# Side-chain changes in a minibinder against a DUF1415 protein

The target is a bacterial DUF1415 domain-containing protein.

Target sequence: MATSHKIIKQTKKWIADVVVACHFCPFAAQVIKEQKVHYEVDTQIAMDGCMDAVLRELIRLDGDNNIETTFLIFPEAFAQFDDFLDLVTLAEKLLKRKGYAGIYQLASFHPLYRFAGSTDSDAANYTNRSVYPMLHLLREASIDKALEHYKNPEDIPAANIAFAQEKGLSSMKTLRESCF

Starting binder sequence: GERELVRELVREIEAVVRASGGRDAYALIYNEYISFAERHPELSRAERKRIQFRALEIFFDENRDLFASDRERNNVKYSLIDFFFNPLFFASR

Here is the predicted structure of the unmutated complex.
């Protein structure tokens, strides 16, 4: 079992070496530089415990404006991507039930991430193949502000797909694995 | 208003996805989102995102019958969310 410190270090390295270095997210570098990313490791295995963690971290975001965004990391649960999709569904329902719809948004990352209509061997899946299953909890206000100044946000992010596919499956796999 | 545009987009998505029998839902919704953006240049980016996201939520909630399982439905839904609304993809694509 890896310590929380090691899990966070691995996740930070993945964000740096994949997300930032491959230019998959222009907002990540600034938020990281300003030290406004909260990393939370939750070692729960059971769904109920994982859902308690989701609610806790949403409440933390709601109560702490120094946190711009949160990664909630599940090193012990959801080894299968399909089980992780069940978590994402329940987390969405929790957002609605607690009145957080329109305030917070979820994004999903998983070691075996697969875009719908894609195959497991598509290098483009590596934009979301984090070291551990994790939810990204975002403030819709932060997203709206970032989008306000960003030119051409609706352009197909063909550059990311092309980059990952040109680099190739083996290279993207090796890059991800270097973050272990 | 914004509510009427949400319902318009939901109906457009329903029409194309149901005509296909649920096949290629990811690609069909993707294309409808591009078309919606082209038809409504008067909307700010934030307004368009809110309308598209709300339409996505409604479509997947009201059309469960088009998907063989909740897991398949969720894979399509969250692939679209991650593609269109995740700052990681949106800003880089």

Both the structures and the effects on binding are computed estimates, untested in the lab.

## Round 1: Y30F and D82N

Q: Binder Y30, in helix 2, has no steady target contact, while D82, in helix 4, hydrogen-bonds to target S108 and Y113. What do Y30F and D82N do together?

A: They give a predicted loss, so the starting design remains the template, the best design so far. The variant cannot be placed reliably on the target. Removing the aspartate's charge may weaken its hydrogen bonds, but either change could be responsible.

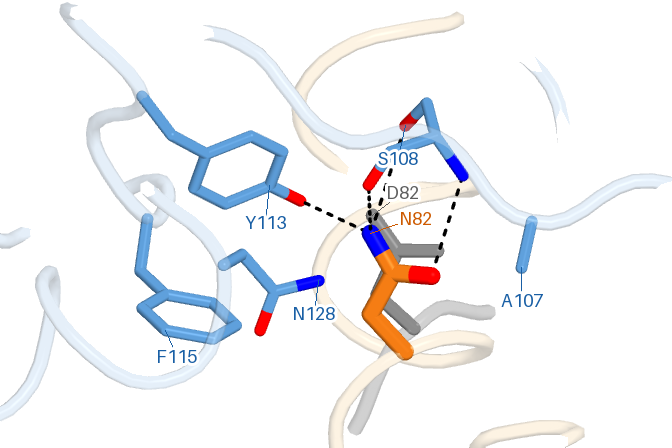
D82N near target S108 and Y113, with the old side chain gray, the new one orange and target residues blue. Dashes in these pictures mark polar contacts in a single prediction; the text follows the consensus of the predictions, so the two can differ.

## Round 2: K49G

Q: In helix 3, binder K49 forms salt bridges with target E140 and D144 and rests against L147. How does K49G fare?

A: Predicted binding is about the same, and the template stays. Glycine loses those contacts, but the binder shifts and its E57 pairs with target K96, which may compensate.

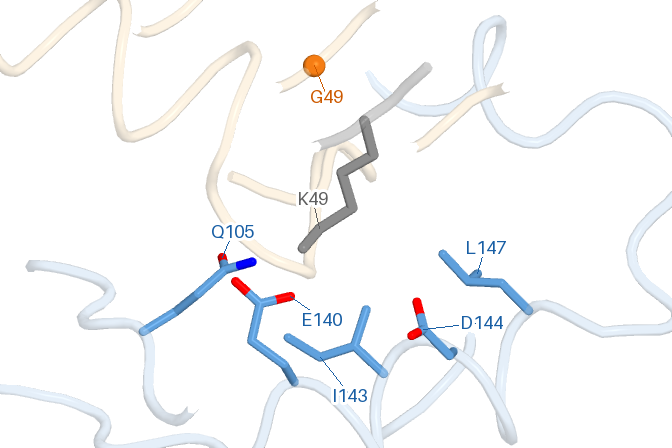
K49G beside target E140, D144 and L147.

## Round 3: N75W and Y78K

Q: On helix 4, binder N75 touches target L85 and A116 and hydrogen-bonds to the R114 backbone. Binder Y78 contacts target V88 and E92. What follows from N75W with Y78K?

A: The calculation shows no clear preference, and neither is kept. In a shifted pose, W75 adds packing against target F81, R114 and F115, while K78 forms a salt bridge with target E92. The changes may each be neutral, or may cancel.

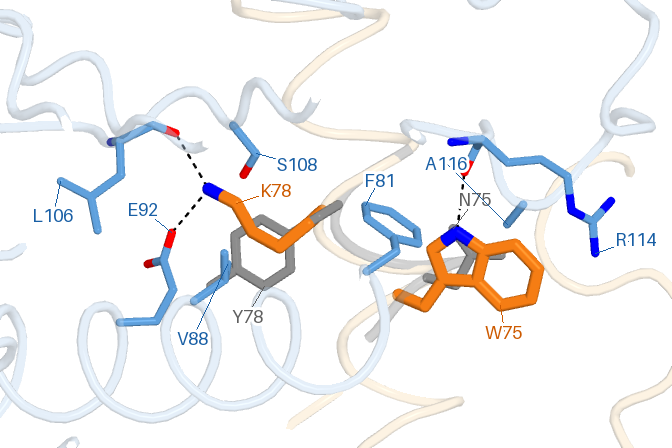
N75W and Y78K with target F81, V88, E92 and R114.

## Round 4: F89M

Q: Binder F89, in the loop after helix 4, has no stable partner on the target. Does F89M matter?

A: Predicted binding is essentially unchanged, so F89 stays. Methionine only grazes target T69, H136 and L138, probably too lightly to contribute.

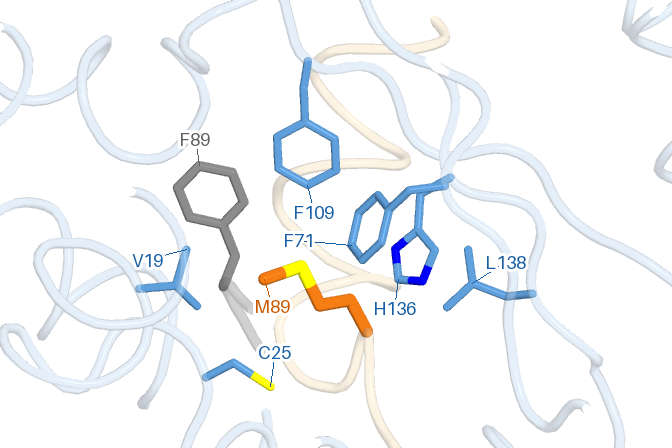
F89M near target H136 and L138, with the old binder overlaid on the new pose.

## Round 5: I81V

Q: Binder I81, in helix 4, brushes target Q105 and L106. What happens with I81V?

A: The change is computed to be neutral and is set aside. Valine makes the same faint contacts, suggesting that isoleucine's extra carbon does little here.

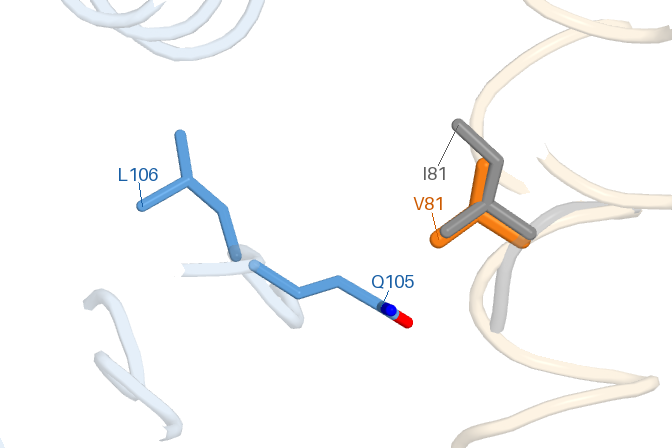
I81V next to target Q105 and L106.

## Round 6: F83D

Q: The ring of binder F83, in helix 4, lies against target P157. What is the effect of F83D?

A: Predicted binding holds level, and the template stands. Aspartate still meets target P157 and also reaches F115, so an aromatic ring seems dispensable.

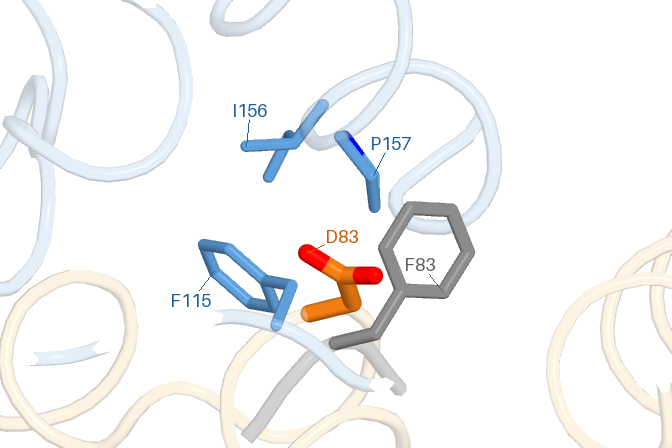
F83D with target F115, I156 and P157.

## Round 7: N74E and F89A

Q: Binder N74, in helix 4, touches and hydrogen-bonds to target T89, whereas binder F89 lacks a steady contact. How do N74E and F89A fare?

A: The pair is disfavored by the calculation and dropped. No dependable pose is available to explain why. One possibility is that glutamate sits poorly near acidic target D86 and E92, though F89A may also contribute.

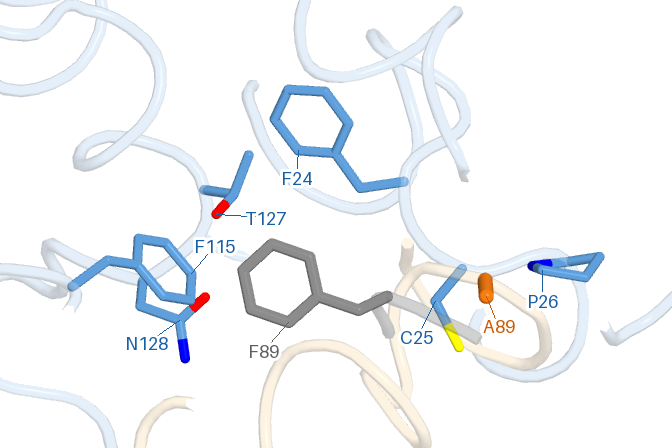
F89A near target F24, C25 and P26, with the variant overlaid on the earlier pose.

## Round 8: N74L and P87F

Q: Binder N74 bonds to target T89, and binder loop residue P87 skims target F24, C25 and P26. What about N74L with P87F?

A: This variant is predicted to bind more weakly and is not kept. Its placement is uncertain. Leucine cannot make a side-chain hydrogen bond, and replacing proline may loosen the loop, but the two effects cannot be separated.

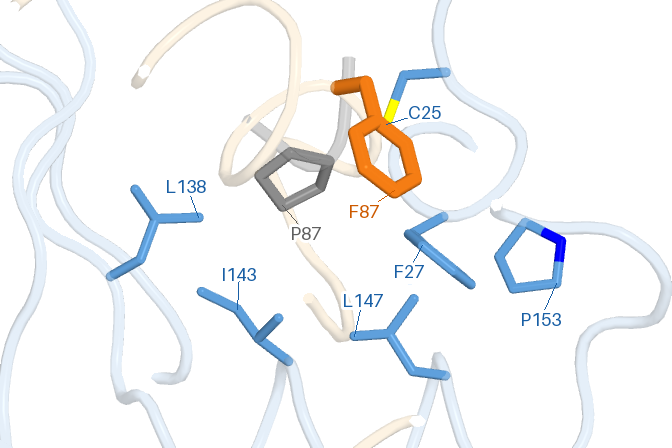
P87F near target C25, F27 and I143, with the variant superimposed on the earlier pose.

## Round 9: S92F

Q: Binder S92, near the end of the chain, makes no lasting target contact. What does S92F do?

A: It leaves predicted binding about where it was, so serine stays. The ring only just reaches target I143, likely burying little surface.

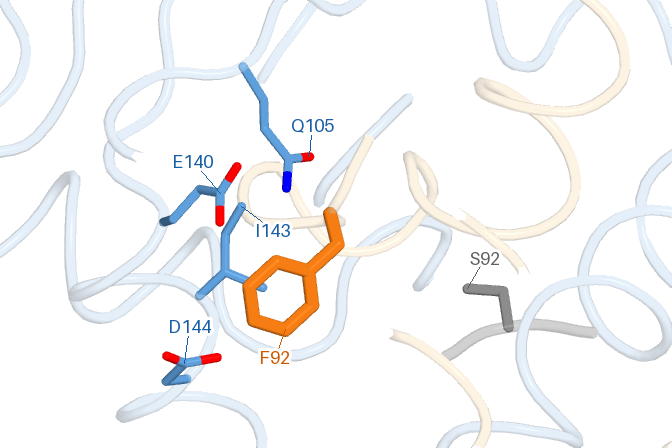
S92F near target I143, with the old binder superimposed on the new pose.

## Round 10: N75H

Q: Binder N75 sits against target L85 and A116 and bonds to the R114 backbone. How does N75H compare?

A: It brings a predicted gain and joins the template. Histidine keeps the hydrogen bond and adds packing against target F81 and R114. Elsewhere, binder E57 and R71 gain salt bridges with target K96 and D82, respectively. A compact polar ring appears to suit this site. Tryptophan makes similar contacts in round 3 without a gain, perhaps because of its bulk or the accompanying Y78K.

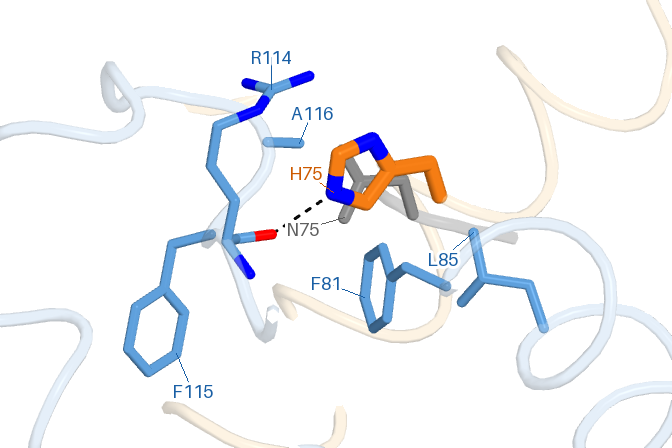
N75H among target F81, L85, R114 and A116.

## Round 11: F53K

Q: Binder F53, in helix 3, makes only glancing contact with target E92. What comes of F53K?

A: Predicted binding is improved, and K53 is carried forward. Lysine forms a salt bridge with target E140, and the pose shifts, bringing binder L88 and F89 against target F27 and C25. A positive charge probably suits this acidic patch better than an underused hydrophobic ring.

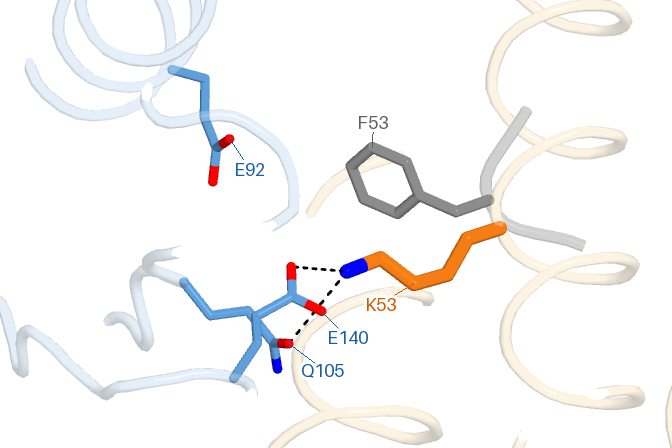
F53K with target E92, Q105 and E140.

## Round 12: D82L

Q: Binder D82 hydrogen-bonds to target Y113 and to both the backbone and side chain of target S108. What happens with D82L?

A: The predicted loss is large, so D82 stays. Leucine lies against target A107, Y113 and F115 in a shifted pose but makes none of those bonds. Hydrophobic packing apparently cannot replace this polar network.

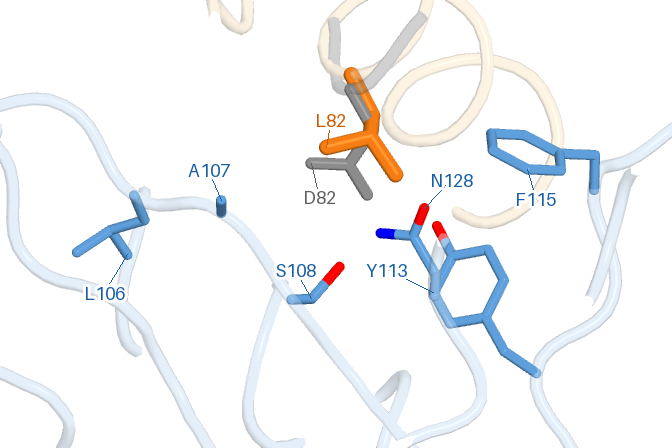
D82L among target A107, S108, Y113 and F115.

## Round 13: H75N

Q: Binder H75 nestles against target F81, L85, R114 and A116. With K53 now present, what does the reversal H75N do?

A: It is computed to be unfavorable, and histidine is retained. Asparagine still hydrogen-bonds to target R114 but loses the packing against F81 and R114, supporting the idea that the ring's fit matters.

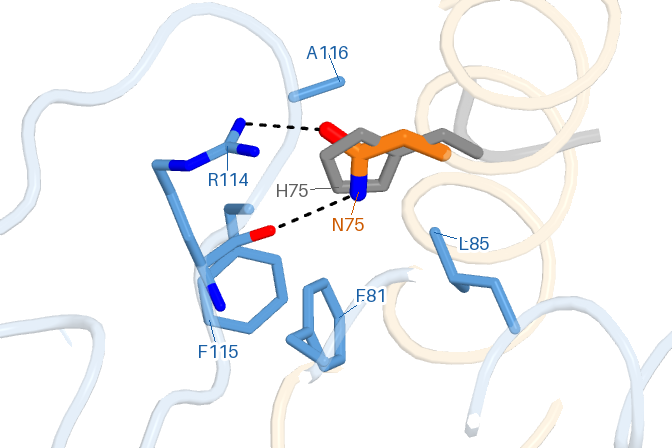
H75N beside target F81, L85, R114 and A116.

## Round 14: I81T and F83A

Q: In the current template, binder I81 has no steady target contact, and binder F83 leans on target P157 and I161. How do I81T and F83A fare together?

A: The pair is favored by the calculation, and both enter the template. T81 makes no regular contact, and A83 only brushes target F115 and P157. However, binder Y30 now meets target P157 and hydrogen-bonds to the A158 backbone, while binder A37 reaches target E154. Smaller side chains may let helix 2 settle closer, though neither change can be credited alone.

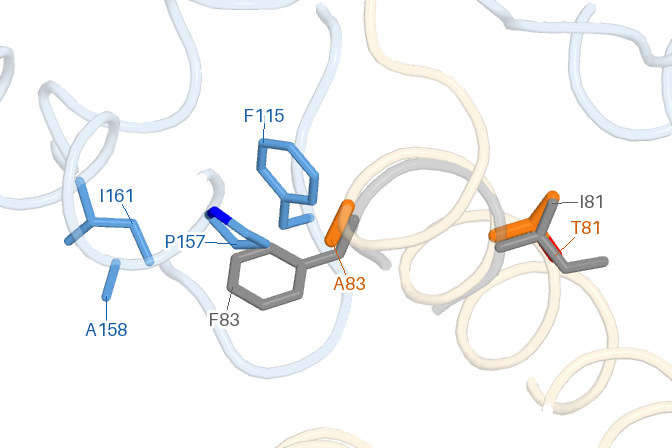
F83A and I81T with target F115, P157, A158 and I161.

## Round 15: Y33I and R45A

Q: Binder Y33, in helix 2, has no consistent partner. Binder R45, in helix 3, lies along target L147, Y150, K151 and P153, bonding to the Y150 and K151 backbones. What do Y33I and R45A do?

A: The variant is predicted to bind more tightly and becomes the template. I33 grazes target E154, and A45 keeps contact with target L147 and P153. Binder R48 now bonds to the target K151 backbone, while binder Q52 and F84 engage target E154. Together, the changes may make room for these neighbors.

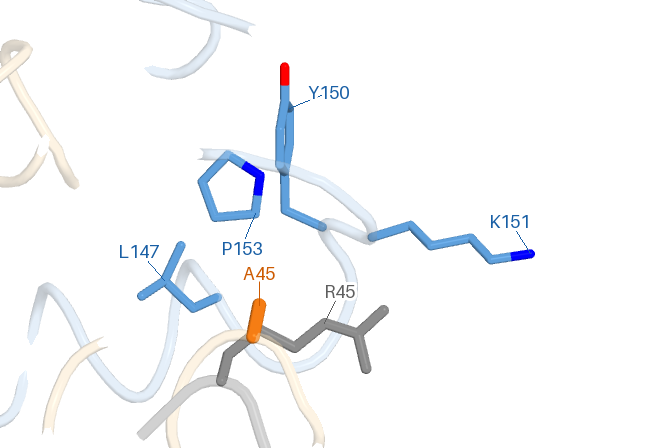
R45A beside target L147, Y150, K151 and P153.

## Round 16: S79Y

Q: Binder S79, in helix 4, sits against target F115 and A116 and hydrogen-bonds to the A116 backbone. What is the effect of S79Y?

A: Predicted binding is sharply reduced, and S79 stays. Tyrosine spreads onto target F81, Y113 and R114 and bonds to the R114 backbone instead. Meanwhile, binder H75 and V76 lose their packing against target R114 and A116, respectively. The large ring probably crowds a snug site.

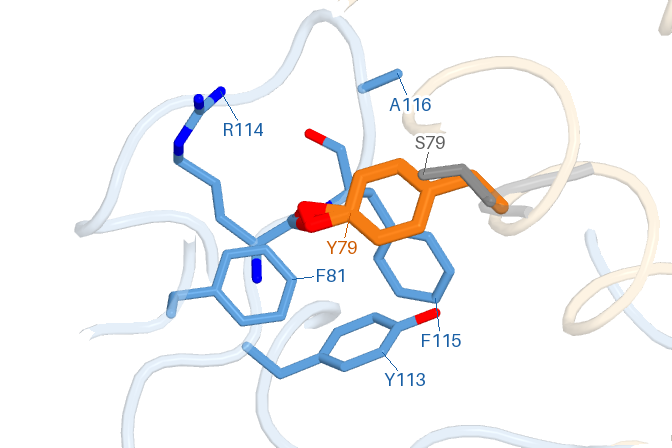
S79Y among target F81, Y113, R114, F115 and A116.

## The final design

The best design comes from round 15 and carries Y33I, R45A, F53K, N75H, I81T and F83A. It shows a large predicted gain over the start, with a confidently modeled interface.

Final binder sequence: GERELVRELVREIEAVVRASGGRDAYALIYNEIISFAERHPELSAAERKRIQKRALEIFFDENRDLFASDRERNHVKYSLTDAFFNPLFFASR

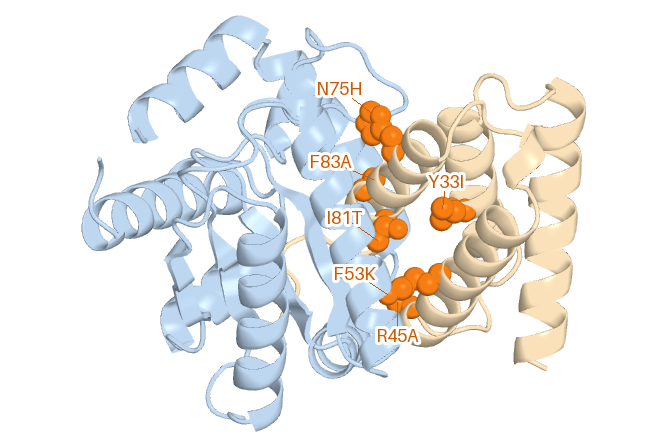
The final complex, with the target pale blue, the binder pale orange and side chains that differ from the start as orange spheres.

## What this target wants from a binder

The predictions favor an interface built on binder helix 4: aspartate at 82 to hydrogen-bond with target S108 and Y113, a small serine at 79 against target F115 and A116, and histidine at 75 beside target F81 and R114. On helix 3, they favor lysine at 53 facing target E140, whereas the salt bridges of binder K49 appear replaceable in the starting design.

Smaller side chains are favored in pairs at binder positions 81 and 83 and at 33 and 45, possibly because they let neighbors reach the target stretch from K151 to A158. Single changes at binder loop positions 89 and 92 make little predicted difference.

The calculations most strongly disfavor hydrophobic leucine at binder position 82 and bulky tyrosine at 79. Keeping binder N74 opposite target T89 also looks prudent, although both of its replacements come paired with another change.